Q: The target is a TlpA family protein disulfide reductase from Alphaproteobacteria: MARFKLAAPRKPMPDLEFLDADDKPMHLADLTGKVRLINLWATWCAPCVKEMPSLDRLQAALPKDQFLVLPISLDGPSKAKVAPFYRERKLDHLGIYFDKGRKAMSVLDVSLLPTSILVDRGGREVGRLEGDADWDAPEAIALIKAAM

The starting antibody Fv, with heavy (HC) and light (LC) chains each numbered sequentially, is: VH: EVQLQESGPSLVKPSQTLSLTCSVTGDKVTSFDWSWIRKFPGNKLEYMGYIDYKGDPYYHPSLKSRISITRDTSKNQYYLQLNSVTTEDTATYYCARGELFYWGQGTSVTVSS VL: DIVLTQSPATLSVTPGDSVSLSCRASQSEDFMVHWYQQKSHESPRLLIKYTDILASGIPSRFSGSGSGTDFTLSINSVETEDFGMYFCQQVNLDLNTFGGGTKLEIK

Predicted starting complex, target first:
């Protein structure tokens, strides 16, 4: 995780409205109390697709009452592409979330896909990583646990 | 901010190997994927391949038999080797970060006897 | 293989005109394009990323749109510094490909 850029000091995350699998509005501010790994991705993004299985394994390896991966898809409102993608790759531990109106990149100050942002329980950014990673590798898990 | 700079010979004879260096500053070569692209006379761009952040190379199928992309993490550089060049390999060669948002200035390479 | 066809090959305009440049994919898939400008003796410069997101530092007279097989770069009120080559690039699971380019030149 030498590629992980620490926010020093930690800064508050802006709120983002996004959608769950049923198109129900959600807000990042409502998820306070868990360490979160926000991942902006899309089915057409090759490095995003490459890392998704490792994000699923990361979620499986850590307690869900303390840690949540938020893979927010920029595929637009089409749930029809994302759900088969999850099934075909057996992503059994990750939720499905969507960015509506393509606002997530600008609100979160993200310049490329994939980007992953680690957020502490209080809603402050610990740091971020641009590009894909092996998120279930020991050093990635250690980084997540240090924020827990 | 990341900066990329190509270096190498401007003239290569047919059947020889073209070798180019990309020097990277502002980012570590281990932090991103890194690409080679070329532009032919007539303004056609061809994506040649990349080396990923782990050091594994990936090549365009049309070049796979004669291309090699490698890196030296201690020098923060990555390299292009193109074997058995012909006059059809005359182009401006660019290095770029893997998502292609940041490009080097390019280096013109002529293949002629 | 997906082929990107850019049209027109050359577009002659007067400064102040508004123009649209076309990039068409040979197959319909859910992918995005990036758009680049390249002036003489310069490297490509990113204008639009992910079909419709303006790159940092690019004037707002540039915009992108499209989906499926048809993508468009629009320049509202062309300025003299806008003349040059324009390329689209496919963003997809396979290795990247570029369109053949459109030359924007002074009329």
């Amino acid at each position: 995780m030498a590629r992980f850029k620490l926010a020093a000091p930690r800064k508050p995350m802006p709120d983002l409205e996004f959608l769950d699998a049923d198109d129900k509005p959600m807000h990042l501010a409502d998820l306070t109390g868990k360490v979160r790994l926000i991942n902006l991705w899309a089915t057409w993004c090759a490095p995003c697709v490459k890392e998704m299985p490792s994000l699923d394994r990361l979620q499986a390896a850590l307690p869900k009452d303390q840690f949540l991966v938020l893979p927010i898809s920029l595929d637009g409102p089409s749930k029809a592409k994302v759900a088969p993608f999850y099934r075909e790759r057996k992503l059994d531990h990750l939720g499905i979330y969507f960015d509506k109106g393509r606002k997530a990149m600008s609100v979160l100050d993200v310049s490329l896909l994939p980007t992953s942002i680690l957020v502490d329980r209080g809603g402050r950014e610990v740091g971020r990583l641009e590009g894909d990673a092996d998120w279930d590798a020991p050093e990635a898990i250690a980084l997540i646990k240090a924020a827990m | 901010e990341v900066q990329l700079q190509e270096s190498g010979p401007s003239l290569v004879k047919p059947s020889q190997t073209l070798s180019l260096t990309c020097s990277v500053t502002g980012d570590k070569v281990t932090s991103f994927d890194w690409s080679w692209i070329r532009k032919f006379p007539g303004n056609k761009l061809e994506y040649m391949g990349y080396i990923d952040y782990k050091g594994d190379p990936y090549y365009h199928p049309s070049l796979k038999s004669r291309i090699s992309i490698t890196r030296d993490t201690s020098k923060n550089q990555y390299y292009l080797q193109l074997n058995s060049v012909t006059t059809e390999d005359t182009a401006t060669y660019y290095c770029a970060r893997g998502e292609l948002f940041y490009w080097g200035q390019g280096t013109s390479v002529t293949v002629s006897s | 293989d997906i082929v990107l066809t850019q049209s027109p090959a050359t577009l002659s305009v007067t400064p102040g005109d508004s123009v649209s440049l076309s990039c068409r994919a040979s197959q319909s898939e859910d992918f995005m394009v990036h758009w680049y400008q390249q002036k003489s003796h310069e490297s490509p410069r990113l204008l639009i990323k992910y079909t419709d997101i303006l790159a940092s530092g690019i004037p707002s007279r540039f915009s992108g749109s499209g989906s499926g097989t048809d993508f468009t770069l629009s320049i509202n009120s062309v300025e003299t510094e806008d003349f040059g080559m324009y390329f689209c690039q496919q963003v997809n699971l396979d290795l990247n490909t570029f369109g053949g380019g459109t030359k924007l030149e002074i009329k």

A: Every structure and binding effect here is a computational prediction, not a measurement.

Q: Is the HC Y53I and HC F101S design expected to bind less well than the starting one?

A: Yes, far weaker binding is expected. Tyr53 in CDR-H2 rests against target Arg3 and Asp132, and Phe101 in CDR-H3 against target Leu112. Without the two rings no reliable pose emerges, and either loss could be responsible.

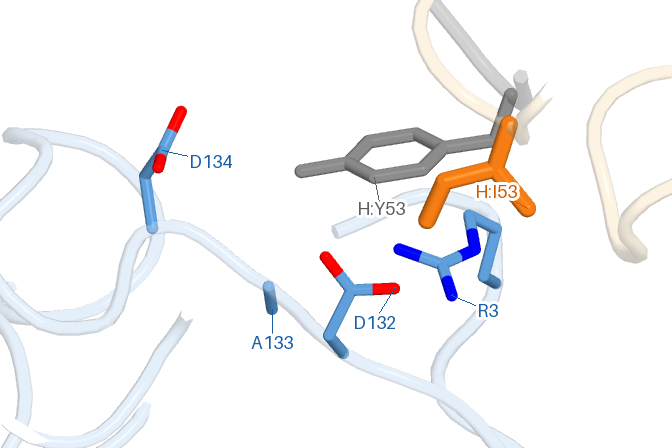
HC Y53I laid onto the earlier pose near target Arg3 and Asp132, with the old side chain gray, the new orange and target residues blue. Throughout, dashed lines are the polar contacts of just the one model drawn; the text goes by what most predictions agree on, which may be fewer bonds.

Q: Does LC Y50M hurt or help binding?

A: It is predicted to hurt badly. Tyr50 in CDR-L2 packs against target Trp44, Met105, Leu112 and Leu113. Its backbone hydrogen-bonds to target Arg102, and its hydroxyl to the Leu113 backbone. Methionine gives no dependable pose, probably because it lacks both ring and hydroxyl.

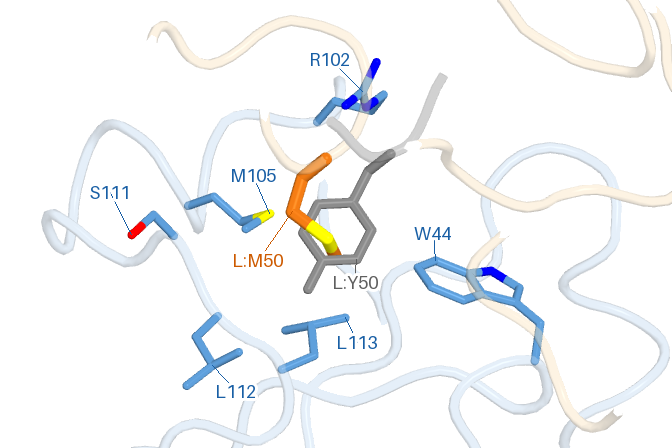
LC Y50M among target Trp44, Met105 and Leu113.

Q: With HC E99V and LC I53V, is predicted binding less or more avid than for the running best?

A: Much less avid, by prediction. Glu99 in CDR-H3 lies against target Leu112, and Ile53 in CDR-L2 against target Met105. The shorter valines may not reach, but no credible pose remains to show it.

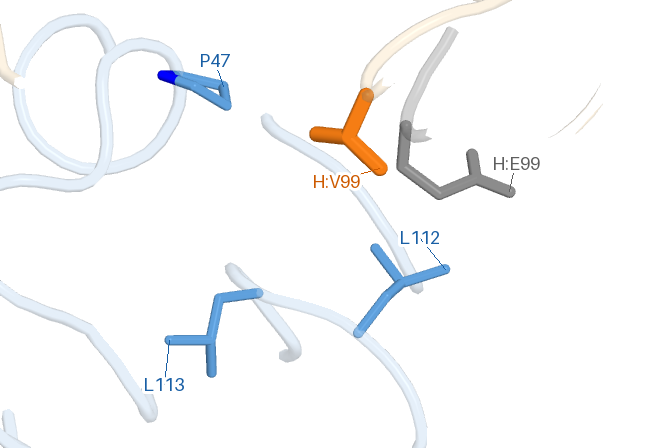
HC E99V near target Leu112.

Q: Would HC F32K, HC F101L and LC L93I help or hurt the interaction?

A: Hurt, as modelled. In CDR-L3, Ile93 keeps leucine's contact with target Ala46 and adds Trp44 and Val49. But Lys32 in CDR-H1 loses target Glu130, Leu101 loses target Leu112, and LC Asp30's salt bridge to target Lys81 goes. The losses apparently outweigh the gain.

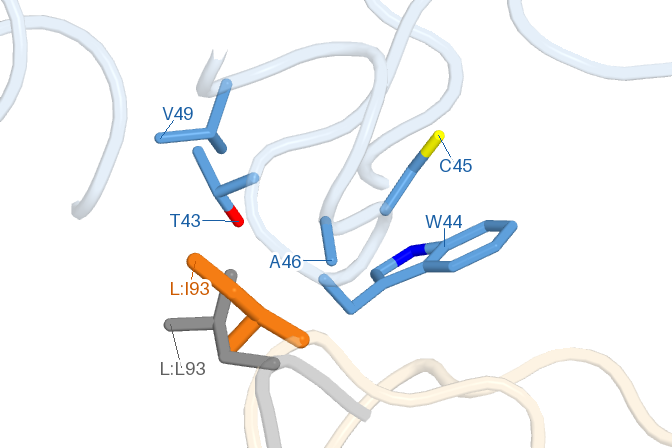
LC L93I beside target Trp44, Ala46 and Val49.

Q: HC S31P, HC F32S and LC N92G would impair recognition. True?

A: True, in the prediction. Pro31 in CDR-H1 preserves the contacts with target Arg3, and Gly92 in CDR-L3 grazes target Trp44 as asparagine does. Ser32 gives up the packing on target Glu130, a plausible but unisolated cause.

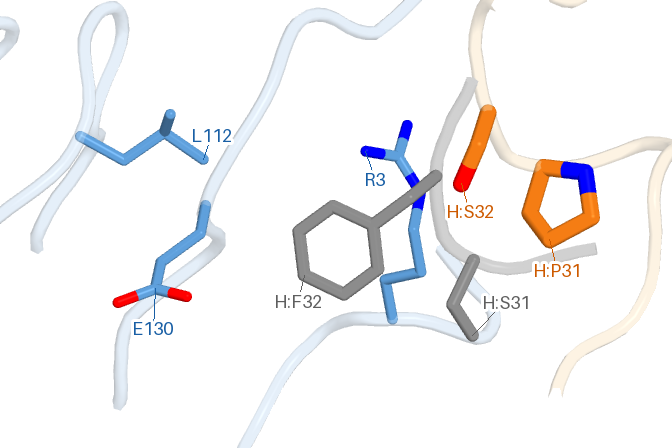
HC S31P and F32S near target Arg3 and Glu130.

Q: Is the HC E99F design expected to bind less well than the running best?

A: Yes, much weaker binding is predicted. Glutamate's contact with target Leu112 gives way to no trustworthy pose. Since valine also fares poorly, albeit with another change, a hydrophobic neighbor seems not to call for a hydrophobic replacement.

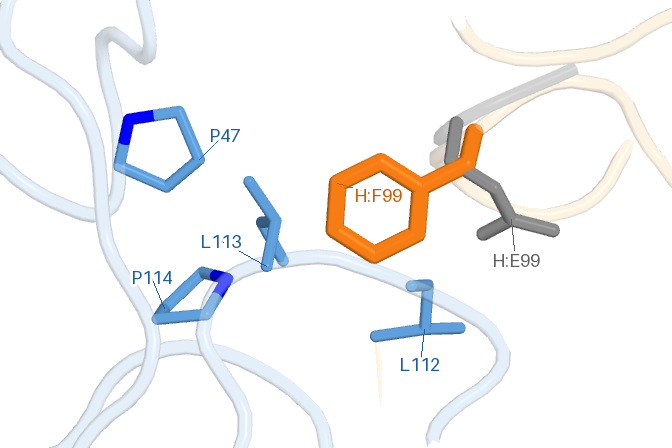
HC E99F near target Leu112 and Leu113.

Q: Do LC M32A and LC V91P hurt or help?

A: They are predicted to help, and both carry forward. Ala32 in CDR-L1 keeps methionine's contact with target Trp44 but drops Arg102. Pro91 in CDR-L3 only brushes Trp44, where valine packs against it. These thinner contacts don't explain the gain.

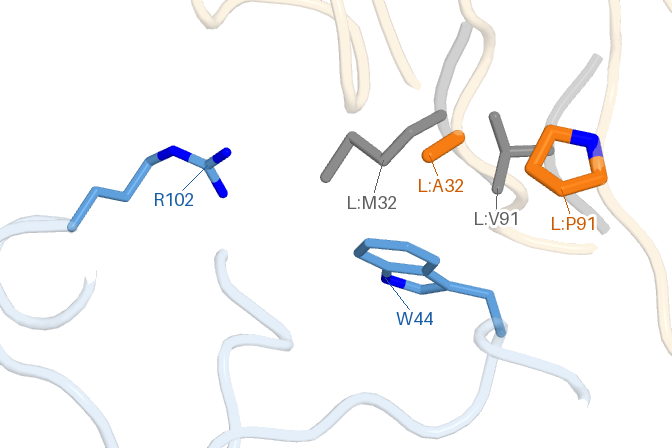
LC M32A and V91P near target Trp44 and Arg102.

Q: Is predicted binding less or more avid with HC S31Y and LC L93M?

A: More avid, as computed, so this becomes the running best. Tyr31 retains the backbone hydrogen bond to target Arg3 and packs on Ala2 and Arg3. Met93 trades a faint touch on target Ala46 for packing on Pro47. Either side chain may help by covering more surface.

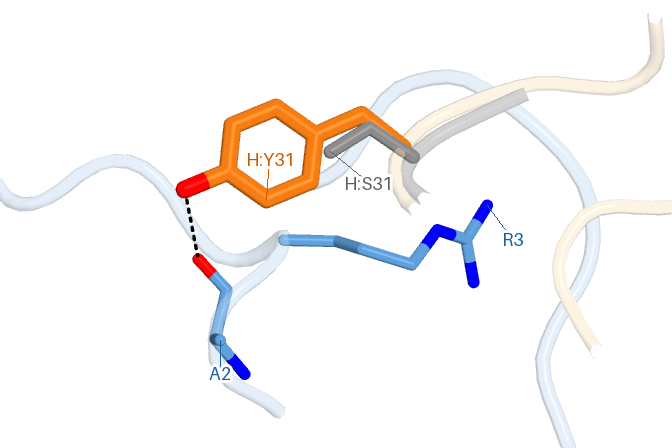
HC S31Y beside target Ala2 and Arg3.

Q: Would HC F101S, LC A32G and LC N92M help or hurt?

A: The prediction is that they hurt greatly, leaving no convincing pose. In the running best, Ala32 rests on target Trp44, while Phe101 skims target Ser111 and Leu112, and Asn92 skims target Ala46. The blame cannot be divided.

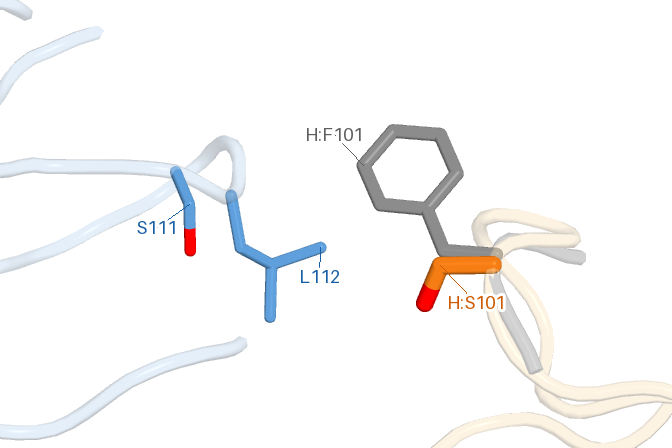
HC F101S near target Ser111 and Leu112.

Q: LC D30E and LC I53D would impair recognition. True?

A: True, severe impairment is predicted, and the pose becomes uncertain. Asp30 in CDR-L1 pairs with target Lys81, and Ile53 lightly touches target Arg102 and Met105. Glutamate's extra length or a new charge beside methionine could be unwelcome.

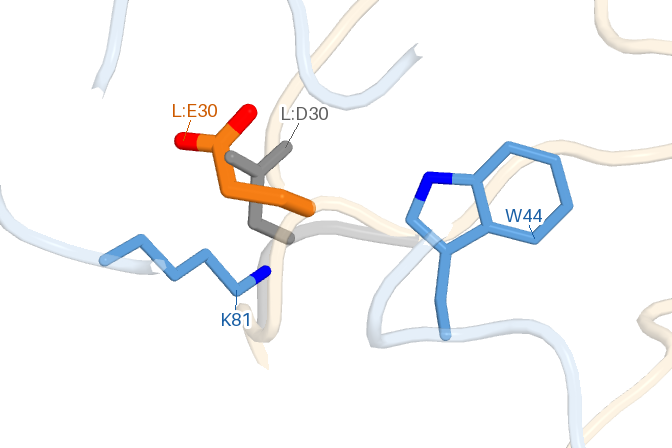
LC D30E laid onto the earlier pose near target Trp44 and Lys81.

Q: Is HC Y53N expected to bind less well than the running best?

A: No, better binding is expected, and the change stays. Tyrosine's packing on target Arg3 is exchanged for hydrogen bonds to target Lys50 and Asp132. HC Asp33 also gains a salt bridge to Lys50, though LC Met93 leaves target Pro47. An amide, which both donates and accepts hydrogen bonds, seems suited to these opposite charges.

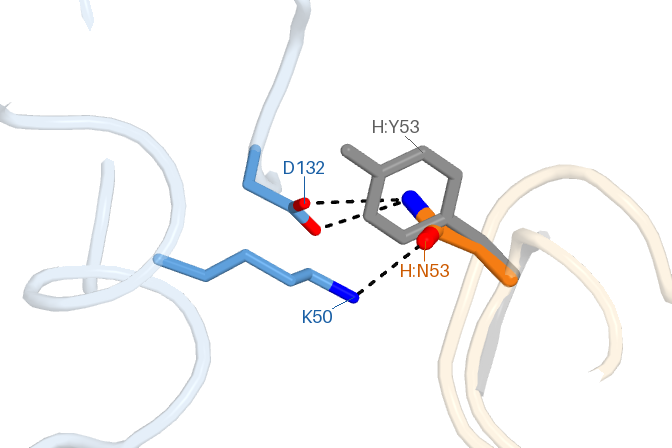
HC Y53N near target Lys50 and Asp132, with the old binder laid onto the new pose.

Q: Do HC Y31S, HC D33W and LC E29D hurt or help?

A: They help in the model, and all are kept. Asp33 in CDR-H1 pairs with target Lys50 but sits near the like-charged Asp132. Trp33 instead packs on target Ala46, Pro47 and Lys50 and hydrogen-bonds to Asp132. The restored Ser31 still contacts target Arg3, and Asp29 in CDR-L1 keeps the salt bridge to target Lys81. Swapping repulsion for packing is a likely benefit, though it is not isolated.

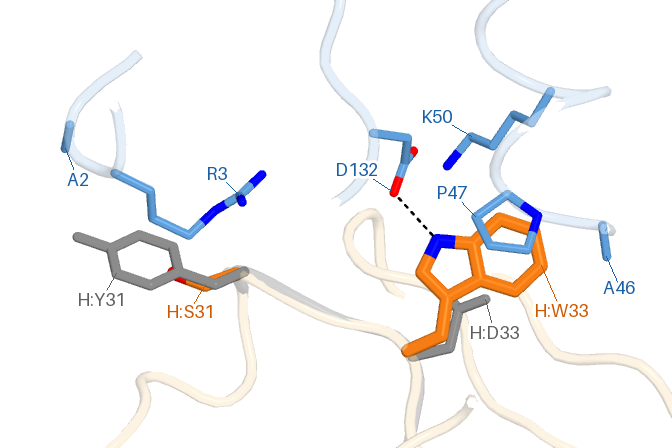
HC D33W and Y31S with target Arg3, Pro47, Lys50 and Asp132.

Q: Do HC E99P and LC D29S make predicted binding less or more avid?

A: Far less avid, by prediction, with no settled pose. Glu99 packs on target Leu112, and Asp29 pairs with target Lys81. Proline may distort the loop, and serine cannot form a salt bridge.

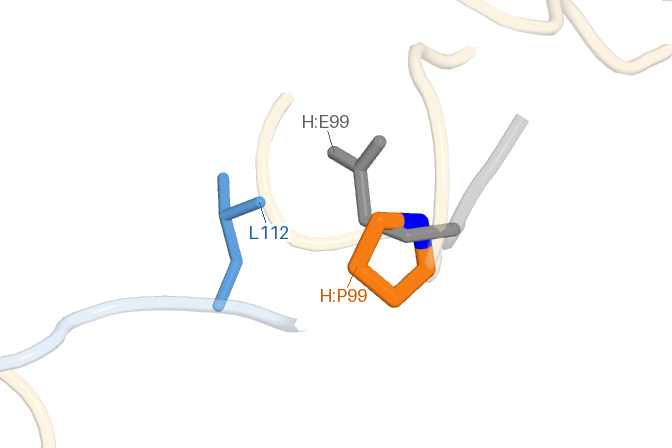
HC E99P near target Leu112.

Q: Would LC N92S help or hurt the interaction?

A: It is predicted to hurt considerably. Both side chains merely graze target Trp44, so direct contact doesn't explain it. LC Asp30 loses its hold on target Gly76 and Ser78, suggesting that Asn92 supports the neighboring loop.

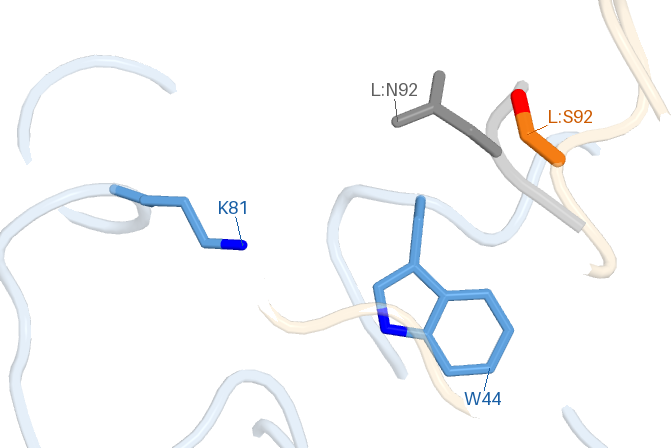
LC N92S near target Trp44 and Lys81.

Q: HC N53F, HC R97L and HC F101Y would impair recognition. True?

A: True, the model shows a large loss and no firm pose. Phenylalanine cannot reproduce Asn53's hydrogen bonds to target Lys50 and Asp132. The other changes disturb CDR-H3, where Phe101 packs on target Leu112 and Arg97 just reaches it, so any could contribute.

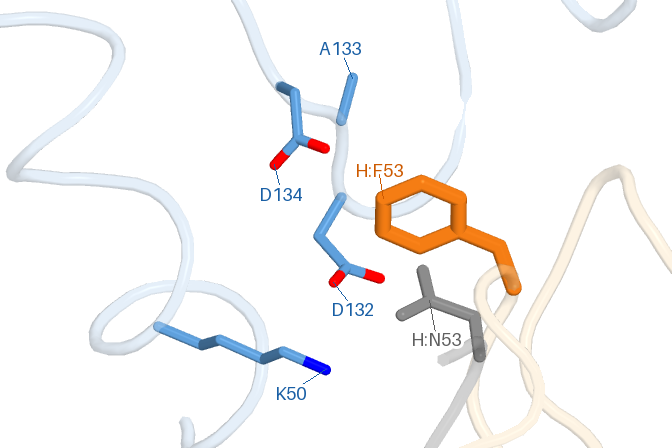
HC N53F near target Lys50 and Asp132.

Q: Is the HC G98V and LC F31G design expected to bind less well than the running best?

A: No, stronger binding is predicted, and both changes carry forward. Val98 in CDR-H3 brushes target Pro47, where glycine makes no steady contact. Gly31 in CDR-L1 swaps phenylalanine's packing on target Trp44 for light touches on Trp44 and Gly76. These contacts hardly explain the gain, though glycine may let the loop settle closer.

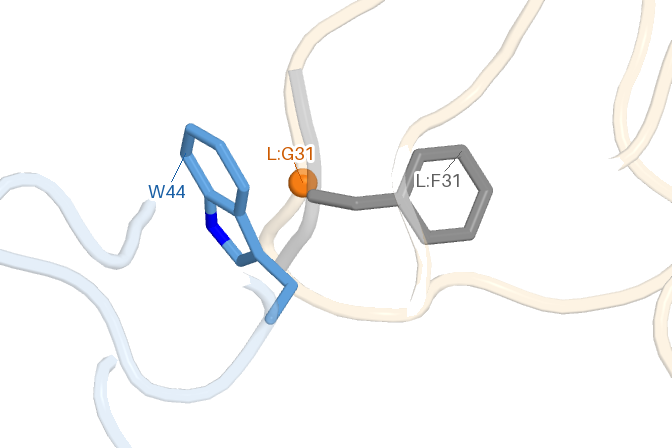
LC F31G beside target Trp44.

Q: Do HC D52E and LC Y50W hurt or help?

A: They are predicted to hurt badly. Glu52 in CDR-H2 keeps the salt bridge to target Lys50. Trp50 bonds to the target's Ser111 backbone but loses Leu112 and tyrosine's hydrogen bonds to Arg102 and Leu113. HC Phe101 and LC Asp30 also lose contacts, despite gains elsewhere. The larger ring may fit poorly, though it is not tried alone.

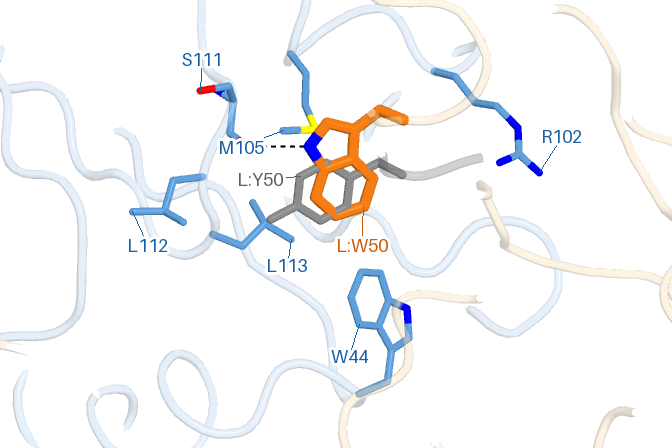
LC Y50W among target Trp44, Ser111, Leu112 and Leu113.

Q: Which design is best overall?

A: The one that adds HC G98V and LC F31G, with a confident pose and far better predicted binding than the start. It also carries HC D33W and Y53N, and LC E29D, M32A, V91P and L93M.

Its sequence is: VH: EVQLQESGPSLVKPSQTLSLTCSVTGDKVTSFWWSWIRKFPGNKLEYMGYIDNKGDPYYHPSLKSRISITRDTSKNQYYLQLNSVTTEDTATYYCARVELFYWGQGTSVTVSS VL: DIVLTQSPATLSVTPGDSVSLSCRASQSDDGAVHWYQQKSHESPRLLIKYTDILASGIPSRFSGSGSGTDFTLSINSVETEDFGMYFCQQPNMDLNTFGGGTKLEIK

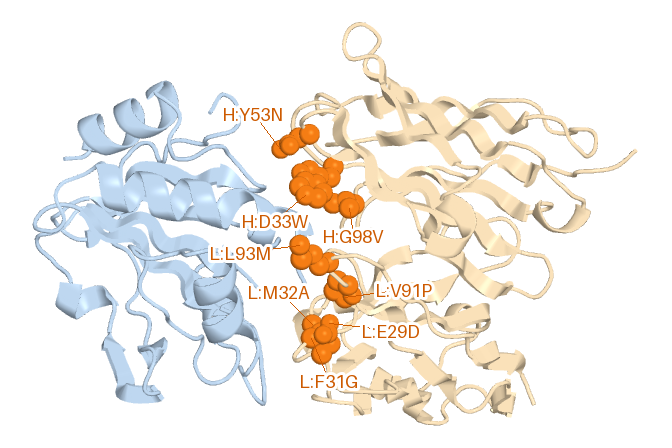
The final complex, with the target pale blue, the binder pale orange and side chains that differ from the start as orange spheres.

Q: What does this target want from a binder?

A: The predictions favor LC Tyr50, with its ring and hydroxyl, in the hydrophobic patch of target Trp44, Met105, Leu112 and Leu113. HC Glu99 and Phe101 cover Leu112, while compact LC Ala32 and Pro91 meet Trp44. Near target Lys50 and Asp132, they favor a hydrogen-bonding amide at HC 53 and tryptophan at HC 33.

Complementary charges complete the modelled interface: HC Asp52 with target Lys50, HC Lys54 with target Asp134, LC Asp29 with target Lys81, and LC Asp52 with target Arg102. LC Asp30 hydrogen-bonds along the target loop from Gly76 to Ala80.

The clearest things to avoid are LC Y50M, HC E99F and LC N92S, each predicted to be very costly alone. Replacing HC Phe32 or Phe101, or putting a purely hydrophobic side chain at HC 53, also looks unfavorable, though that evidence comes only from combined changes.